# Mutations in an antibody Fv designed against SlyA

Target, the transcriptional regulator SlyA from Alphaproteobacteria: MSARKAASDAAPGTISDTVLRQFVGYNMKRAYINVSADMSATLEPFGLKIMTFSALAIVLENPDLTQTQLGGALGIERSGVVVLVDELEEADLIARNRVAGNRRSYALRATVKGQALWKKVEARVRLHEARLLANLTDDDKESLRAMLHGLGSTEGSSDEK

Starting Fv, with each chain numbered sequentially: VH: QVQLVQSGAEVKKPGASVKVSCKASGYTFTSYTMEWVRQAPRQGLEWMGEIYPDQDKTRLNQKFKDRVTMTRDTSTSTVYMELSSLRSEDTAVYYCARVTIGQGMSYWGQGTLVTVSS VL: DIVMTQTPLSLSVTPGQPASISCRSSQSVVDEVGFTFLYWYLHKPGQPPQLLIYEASERLSGVPDRFSGSGSGTDFTLKISRVEAEDVGVYYCMQREQLPFTFGGGTKVEIK

The two are predicted to dock like this:
Amino acid sequence: MSARKAASDAAPGTISDTVLRQFVGYNMKRAYINVSADMSATLEPFGLKIMTFSALAIVLENPDLTQTQLGGALGIERSGVVVLVDELEEADLIARNRVAGNRRSYALRATVKGQALWKKVEARVRLHEARLLANLTDDDKESLRAMLHGLGSTEGSSDEK
Amino acid sequence: QVQLVQSGAEVKKPGASVKVSCKASGYTFTSYTMEWVRQAPRQGLEWMGEIYPDQDKTRLNQKFKDRVTMTRDTSTSTVYMELSSLRSEDTAVYYCARVTIGQGMSYWGQGTLVTVSS
Amino acid sequence: DIVMTQTPLSLSVTPGQPASISCRSSQSVVDEVGFTFLYWYLHKPGQPPQLLIYEASERLSGVPDRFSGSGSGTDFTLKISRVEAEDVGVYYCMQREQLPFTFGGGTKVEIK
């Protein structure tokens, strides 16, 4: 699968987007279309999607987080979180346990199978990203990560760059 | 509780098309890739392709690329596989199957016999 | 395409005796990071195929522990420690490392 063909520059005599390419937001959208398509293709052999990959990552990093906390971290509604948790639990990648003293709250923790799968999938995603970003230097990658993080932060007022 | 129910058997003439449906229930339809596998008489299993229902995106076995179309209807939780320009060697049982994370095709429809005869 | 070759083509087994099925791929089904995209299915007469083993050696929930998978790279084996009447059918290995995903030709297991 070749994500590099998902977006292309116009040749002379075809449709041009030169004006739009002056805008950061437009270029971010085009870049993300390619990145997300290639990411989805990378995850598909594992039966994962971008959101289930992200959910598993967050659960691994935050043992015993609640479903509400997971929803907050992913930026999605509770009904969407329940679906992700059900998918991951069905695959035996996470387990839910009742929170002591609260029958309506569950704590989420990765299983041994979830940890094992994550290590391989993370390695595959890192290889994918390295190939996708092969034209950038290490300094460019670091600068890009920092700039994108700053744009995505709704609470960025607390930290100076 | 996951259930995949396929449309009934079909008899077709060479050159016609067939469209097989697979209705999903018991899970969130758009969260899982659906794949299609067929088996001709006295033959092994053959993977035909897959559909990502959330994006209506497919990856097809090149053998069938010009003759197979896979679609879905999220309002009815149904995927479709259409095979055109039918030949006698397309006589087979066609299965839909749902992929489970890290495991592969763990839930299967009951199969749909398609018979292509003159 | 990755060609999956199974041997033997058929087995006739006395109930309670072991069975062993070999699957060989024309190229590695282990990816760059060590994930093994090798799966085993059982297709019983009158039923859809059913997944038994994923990632070469992991049993799907509900599959009896008399089934075990092993192997690496291009060479894989499914073993049934004691064959039972309900194990009759055609066994297929399958790879998901490279499109198109492909199955082996099948191994028919019968009871003597």

All structures and binding outcomes described here are computed predictions, and none has been measured.

## The heavy-chain loops and light position 37

Trial 1 makes the mutation heavy G102I in CDR-H3, where the glycine forms a main-chain hydrogen bond with the backbone of target Phe46. With G102I, the binder is predicted to grip the target worse than the starting design, which serves as the baseline. The variant cannot be placed reliably, so its contacts are unknown. A branched side chain plausibly hinders the close approach of the two backbones.

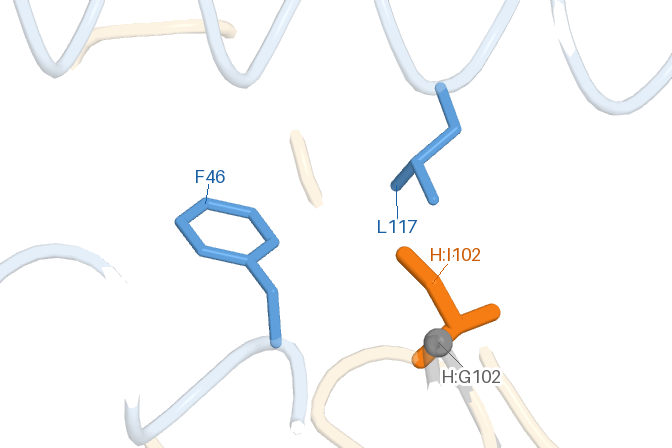
Heavy G102I, overlaid on the baseline pose, with the old residue in gray, the new side chain in orange and target Phe46 and Leu117 in blue. These views use one predicted model apiece and draw its polar contacts as dashes; the text follows the consensus of the predictions, so the two can differ.

Trial 2 introduces heavy S31W in CDR-H1, replacing a serine that lies against target Glu87 and hydrogen bonds to it. On this prediction, S31W would make binding weaker. No dependable binding geometry emerges, but tryptophan may be too bulky for a position so close to the target helix.

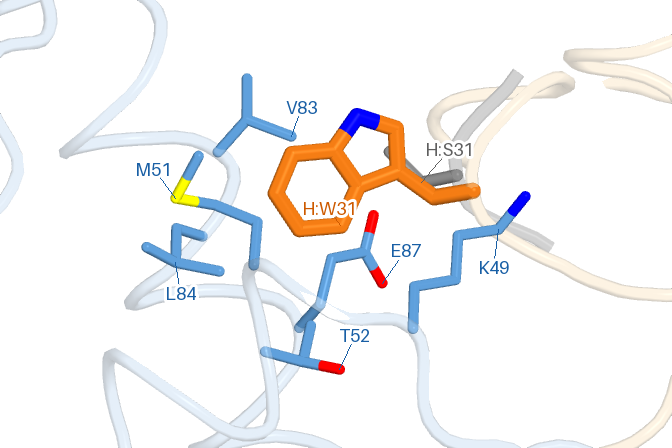
Heavy S31W with nearby target residues, including Lys49, Val83 and Glu87.

Trial 3 tests light F37Y in CDR-L1, where the phenylalanine rests on target Pro45 and Phe46. The model reports essentially unaltered binding, and the mutation is not kept. The tyrosine retains the contact with Pro45 but not that with Phe46, suggesting that either ring serves in this background.

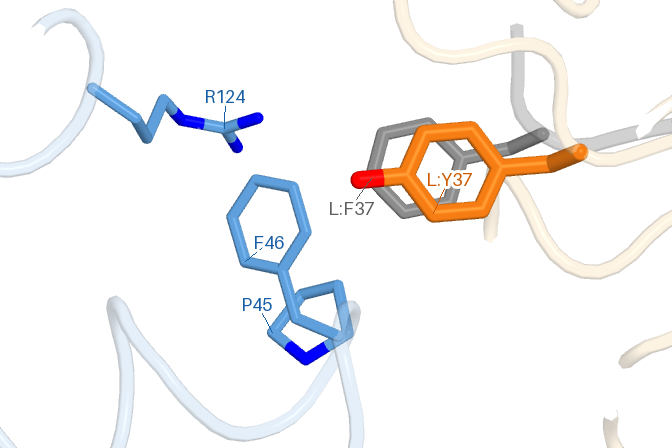
Light F37Y with target Pro45, Phe46 and Arg124.

Trial 4, heavy S31D, returns to the serine that hydrogen bonds to target Glu87. Relative to the baseline, predicted affinity decreases. The aspartate's contacts are uncertain, although its negative charge would probably be repelled by Glu87. Taken with the tryptophan result, this suggests that the position suits a small, neutral hydrogen-bond donor.

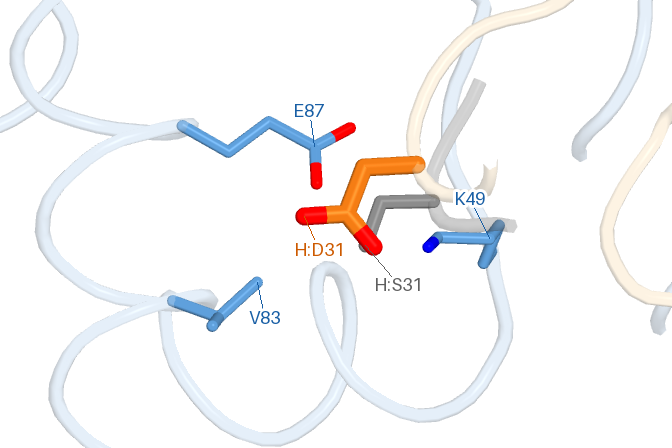
Heavy S31D with target Lys49, Val83 and Glu87.

Trial 5 places heavy T100D in CDR-H3, at a threonine that touches target Ala91. With T100D, the binder is expected to bind less avidly. The prediction settles on no trustworthy arrangement. Aspartate gives up the threonine's methyl group and brings a negative charge near target Glu90, and either change could be responsible.

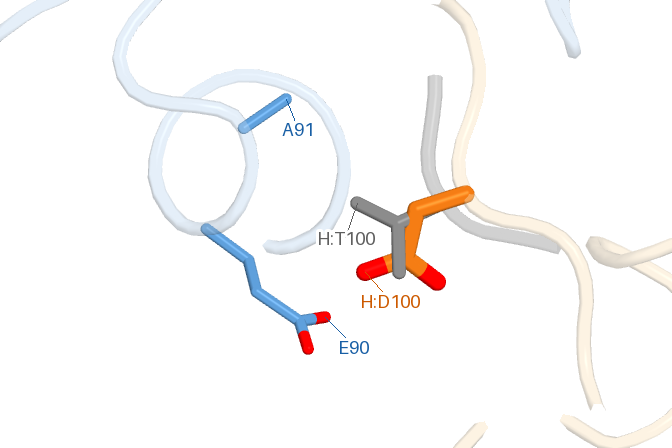
Heavy T100D, overlaid on the baseline pose, with target Glu90 and Ala91.

## CDR-L1 and the helix around target Arg124

Trial 6 examines light V33Q. The valine sits against target Lys120, Ala123, Arg124 and Leu127, along one face of a helix. With glutamine there, the modelled binder holds the target less well. Its new contacts cannot be assigned, but a longer, polar side chain is probably a poor match for a patch made of alanine, leucine and the aliphatic stems of basic residues.

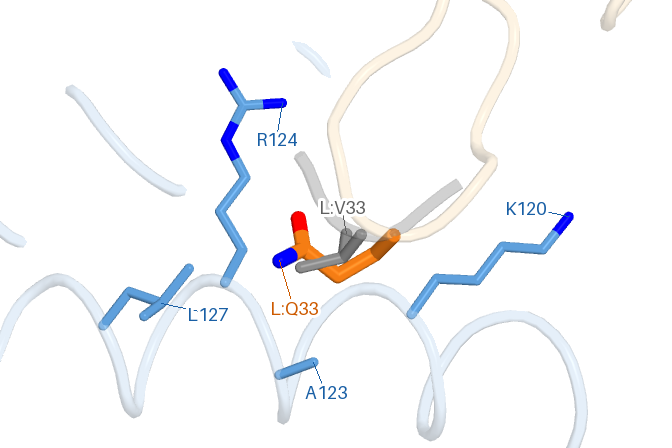
Light V33Q with target Lys120, Ala123, Arg124 and Leu127.

Trial 7, light V33K, replaces the same helix-facing valine with lysine. By this computation, V33K would weaken binding. Again there is no reliable structure to inspect. Repulsion from target Lys120 and Arg124 may contribute, but because neutral glutamine also fares worse, loss of a compact nonpolar side chain is the simpler explanation.

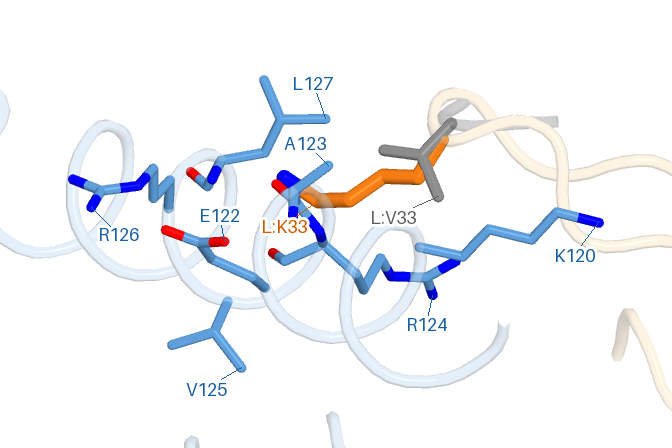
Light V33K, overlaid on the baseline pose, with target residues including Lys120, Ala123, Arg124 and Leu127.

## CDR-H3 and CDR-L1

Trial 8 makes heavy S106K in CDR-H3, at a serine with no consistent contact with the target. The model reports improved binding, and this variant becomes the baseline. The lysine hydrogen bonds to the backbone of target Glu90. Heavy Thr100 also gains packing and a hydrogen bond with Glu90, while heavy Tyr107 loses its hydrogen bond to that residue. Lysine probably helps by reaching farther than serine and by bringing positive charge to an acidic helix end.

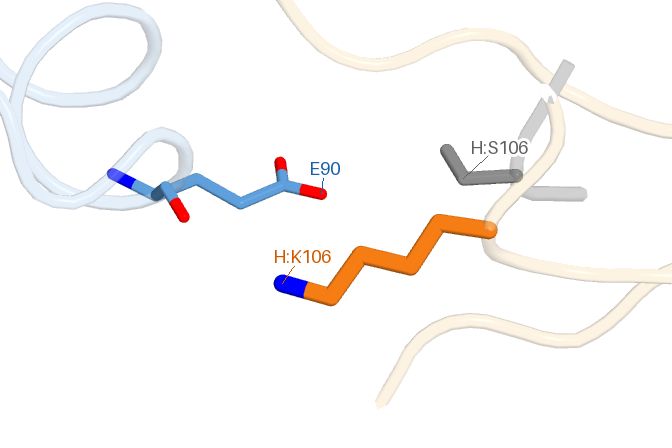
Heavy S106K with target Glu90.

Trial 9 applies light F37Y to the baseline carrying heavy Lys106, in which the phenylalanine still lies on target Pro45 and Phe46. Computed affinity increases, and F37Y is carried forward. As before, the tyrosine touches Pro45 alone. Elsewhere, heavy Tyr107 regains its hydrogen bond to target Glu90 and packs against it, while heavy Arg59 loses its packing against target Glu44. The local contacts do not explain the gain, but the contrast with trial 3 suggests that the effect depends on heavy Lys106.

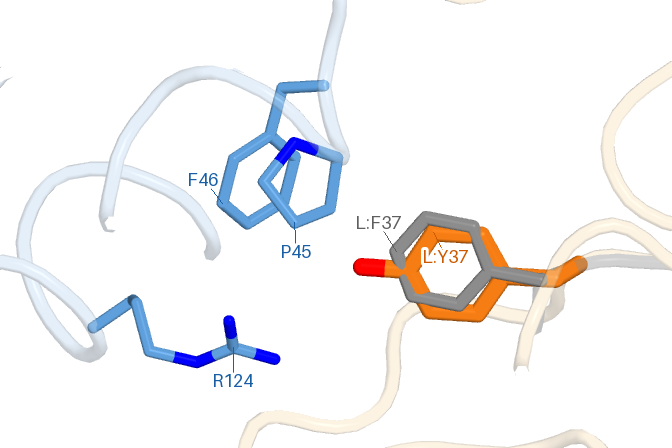
Light F37Y with target Pro45, Phe46 and Arg124.

Trial 10 tests light D31I in CDR-L1, where the aspartate lies against target Arg124 and forms a salt bridge with it. With D31I, the binder is expected to bind far less avidly. The isoleucine contacts target Phe46 instead, and light Glu32 no longer rests on target Leu127. The new nonpolar contact apparently cannot make up for the lost charge pair.

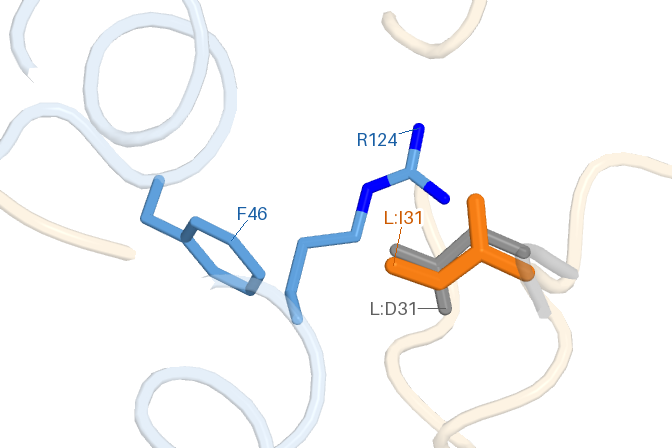
Light D31I with target Phe46 and Arg124.

Trial 11 introduces light F35V in the same loop, at a phenylalanine nestled against target Phe46, Leu117 and Lys120. With valine, the binder's predicted grip is much worse. The complex is too uncertain for contacts to be read. Valine is probably too short to span the target helices that the aromatic ring bridges, so nonpolar character alone seems insufficient.

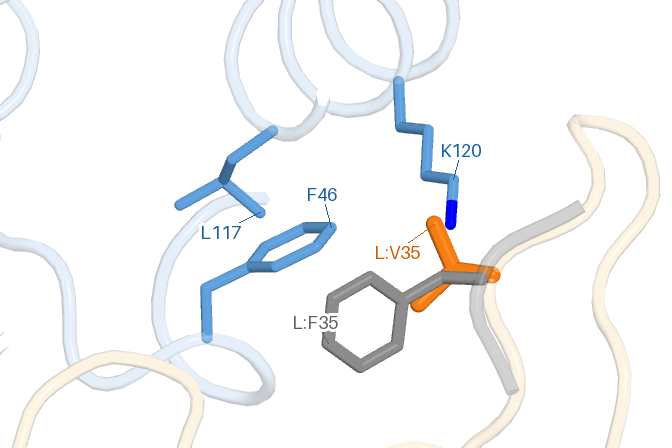
Light F35V with target Phe46, Leu117 and Lys120.

Trial 12 makes heavy Q103R in CDR-H3. In the baseline, this glutamine touches target Ala91 and hydrogen bonds to its backbone. On this prediction, Q103R would make binding far weaker. No credible placement is obtained. Although target Glu90 and Asp92 are nearby, arginine may be too large to preserve the backbone contact, or may be repelled by target Lys113.

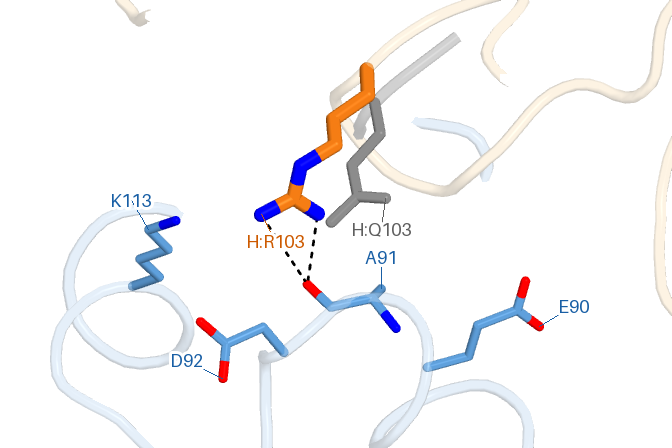
Heavy Q103R with target Glu90, Ala91, Asp92 and Lys113.

## CDR-H2 and CDR-H1

Trial 13 examines heavy Y52K in CDR-H2, where the tyrosine packs against target Glu44 and hydrogen bonds to it. The model indicates improved binding, and Y52K joins the baseline. The lysine forms a salt bridge with Glu44, while heavy Ser31 loses its hydrogen bond to target Glu87. The added positive charge probably suits this site, and may also ease the repulsion between heavy Glu50 and target Glu44.

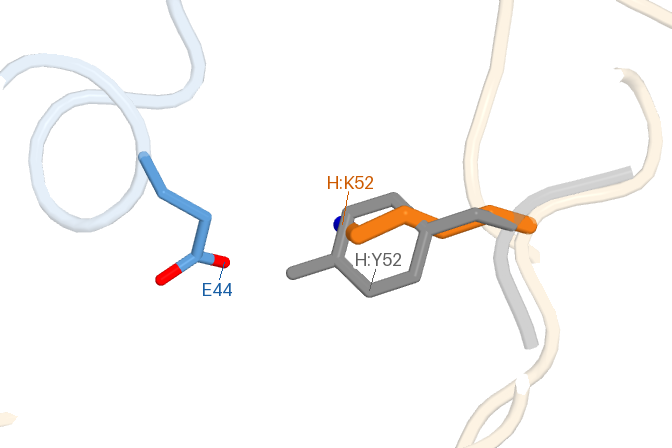
Heavy Y52K with target Glu44.

Trial 14 tests heavy T30E in CDR-H1, at a threonine that only grazes target Lys49. Predicted affinity stays about level with the baseline, and the mutation is not kept. The glutamate likewise makes only marginal contact with Lys49, so the opposite charges are probably too loosely associated to matter.

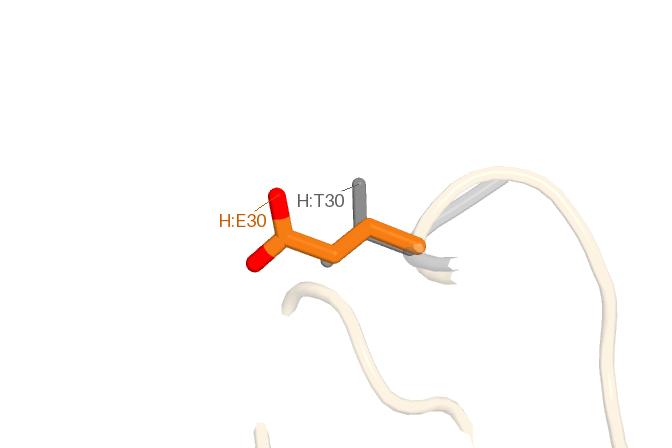
Heavy T30E, with no target residue near enough to be drawn.

## The whole interface

The best design combines heavy Y52K/S106K with light F37Y. It is predicted to bind far better than the starting Fv, with moderate confidence in the modelled interface.

Its sequence: VH: QVQLVQSGAEVKKPGASVKVSCKASGYTFTSYTMEWVRQAPRQGLEWMGEIKPDQDKTRLNQKFKDRVTMTRDTSTSTVYMELSSLRSEDTAVYYCARVTIGQGMKYWGQGTLVTVSS VL: DIVMTQTPLSLSVTPGQPASISCRSSQSVVDEVGFTYLYWYLHKPGQPPQLLIYEASERLSGVPDRFSGSGSGTDFTLKISRVEAEDVGVYYCMQREQLPFTFGGGTKVEIK

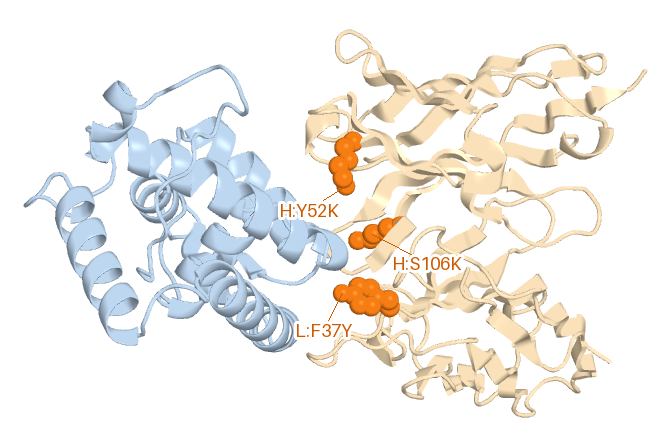
The final complex, with the target in pale blue, the binder in pale orange and the side chains that differ from the start as orange spheres.

The predictions favor a binder that matches two oppositely charged regions of SlyA. The heavy chain meets the acidic region: its Lys52 and Arg59 pair with target Glu44, while its Arg98, Lys106, Tyr32 and Tyr107 engage target Glu90. The light chain meets the basic region, with its Asp31, Glu55 and Glu58 paired with target Arg124, Lys120 and Lys113, respectively. Several of these residues are never varied, so their roles rest on modelled contacts alone.

For packing, the predictions favor a compact nonpolar residue at light 33, a large aromatic ring at light 35 and, alongside heavy Lys106, tyrosine at light 37. Heavy Ile101, also untested, lies against target Leu48 and Leu93. Around it, the preferred heavy-chain residues are Thr100, Gly102 and Gln103, the latter two bonding to the target backbone.

The predictions disfavor bulk at heavy 31 or 102, acidic side chains at heavy 31 or 100, long polar ones at light 33, and loss of the light Asp31 salt bridge or the light Phe35 ring. Positive charge appears useful only where it fits: lysine is favored at heavy 52 and 106, whereas arginine at heavy 103 is strongly disfavored.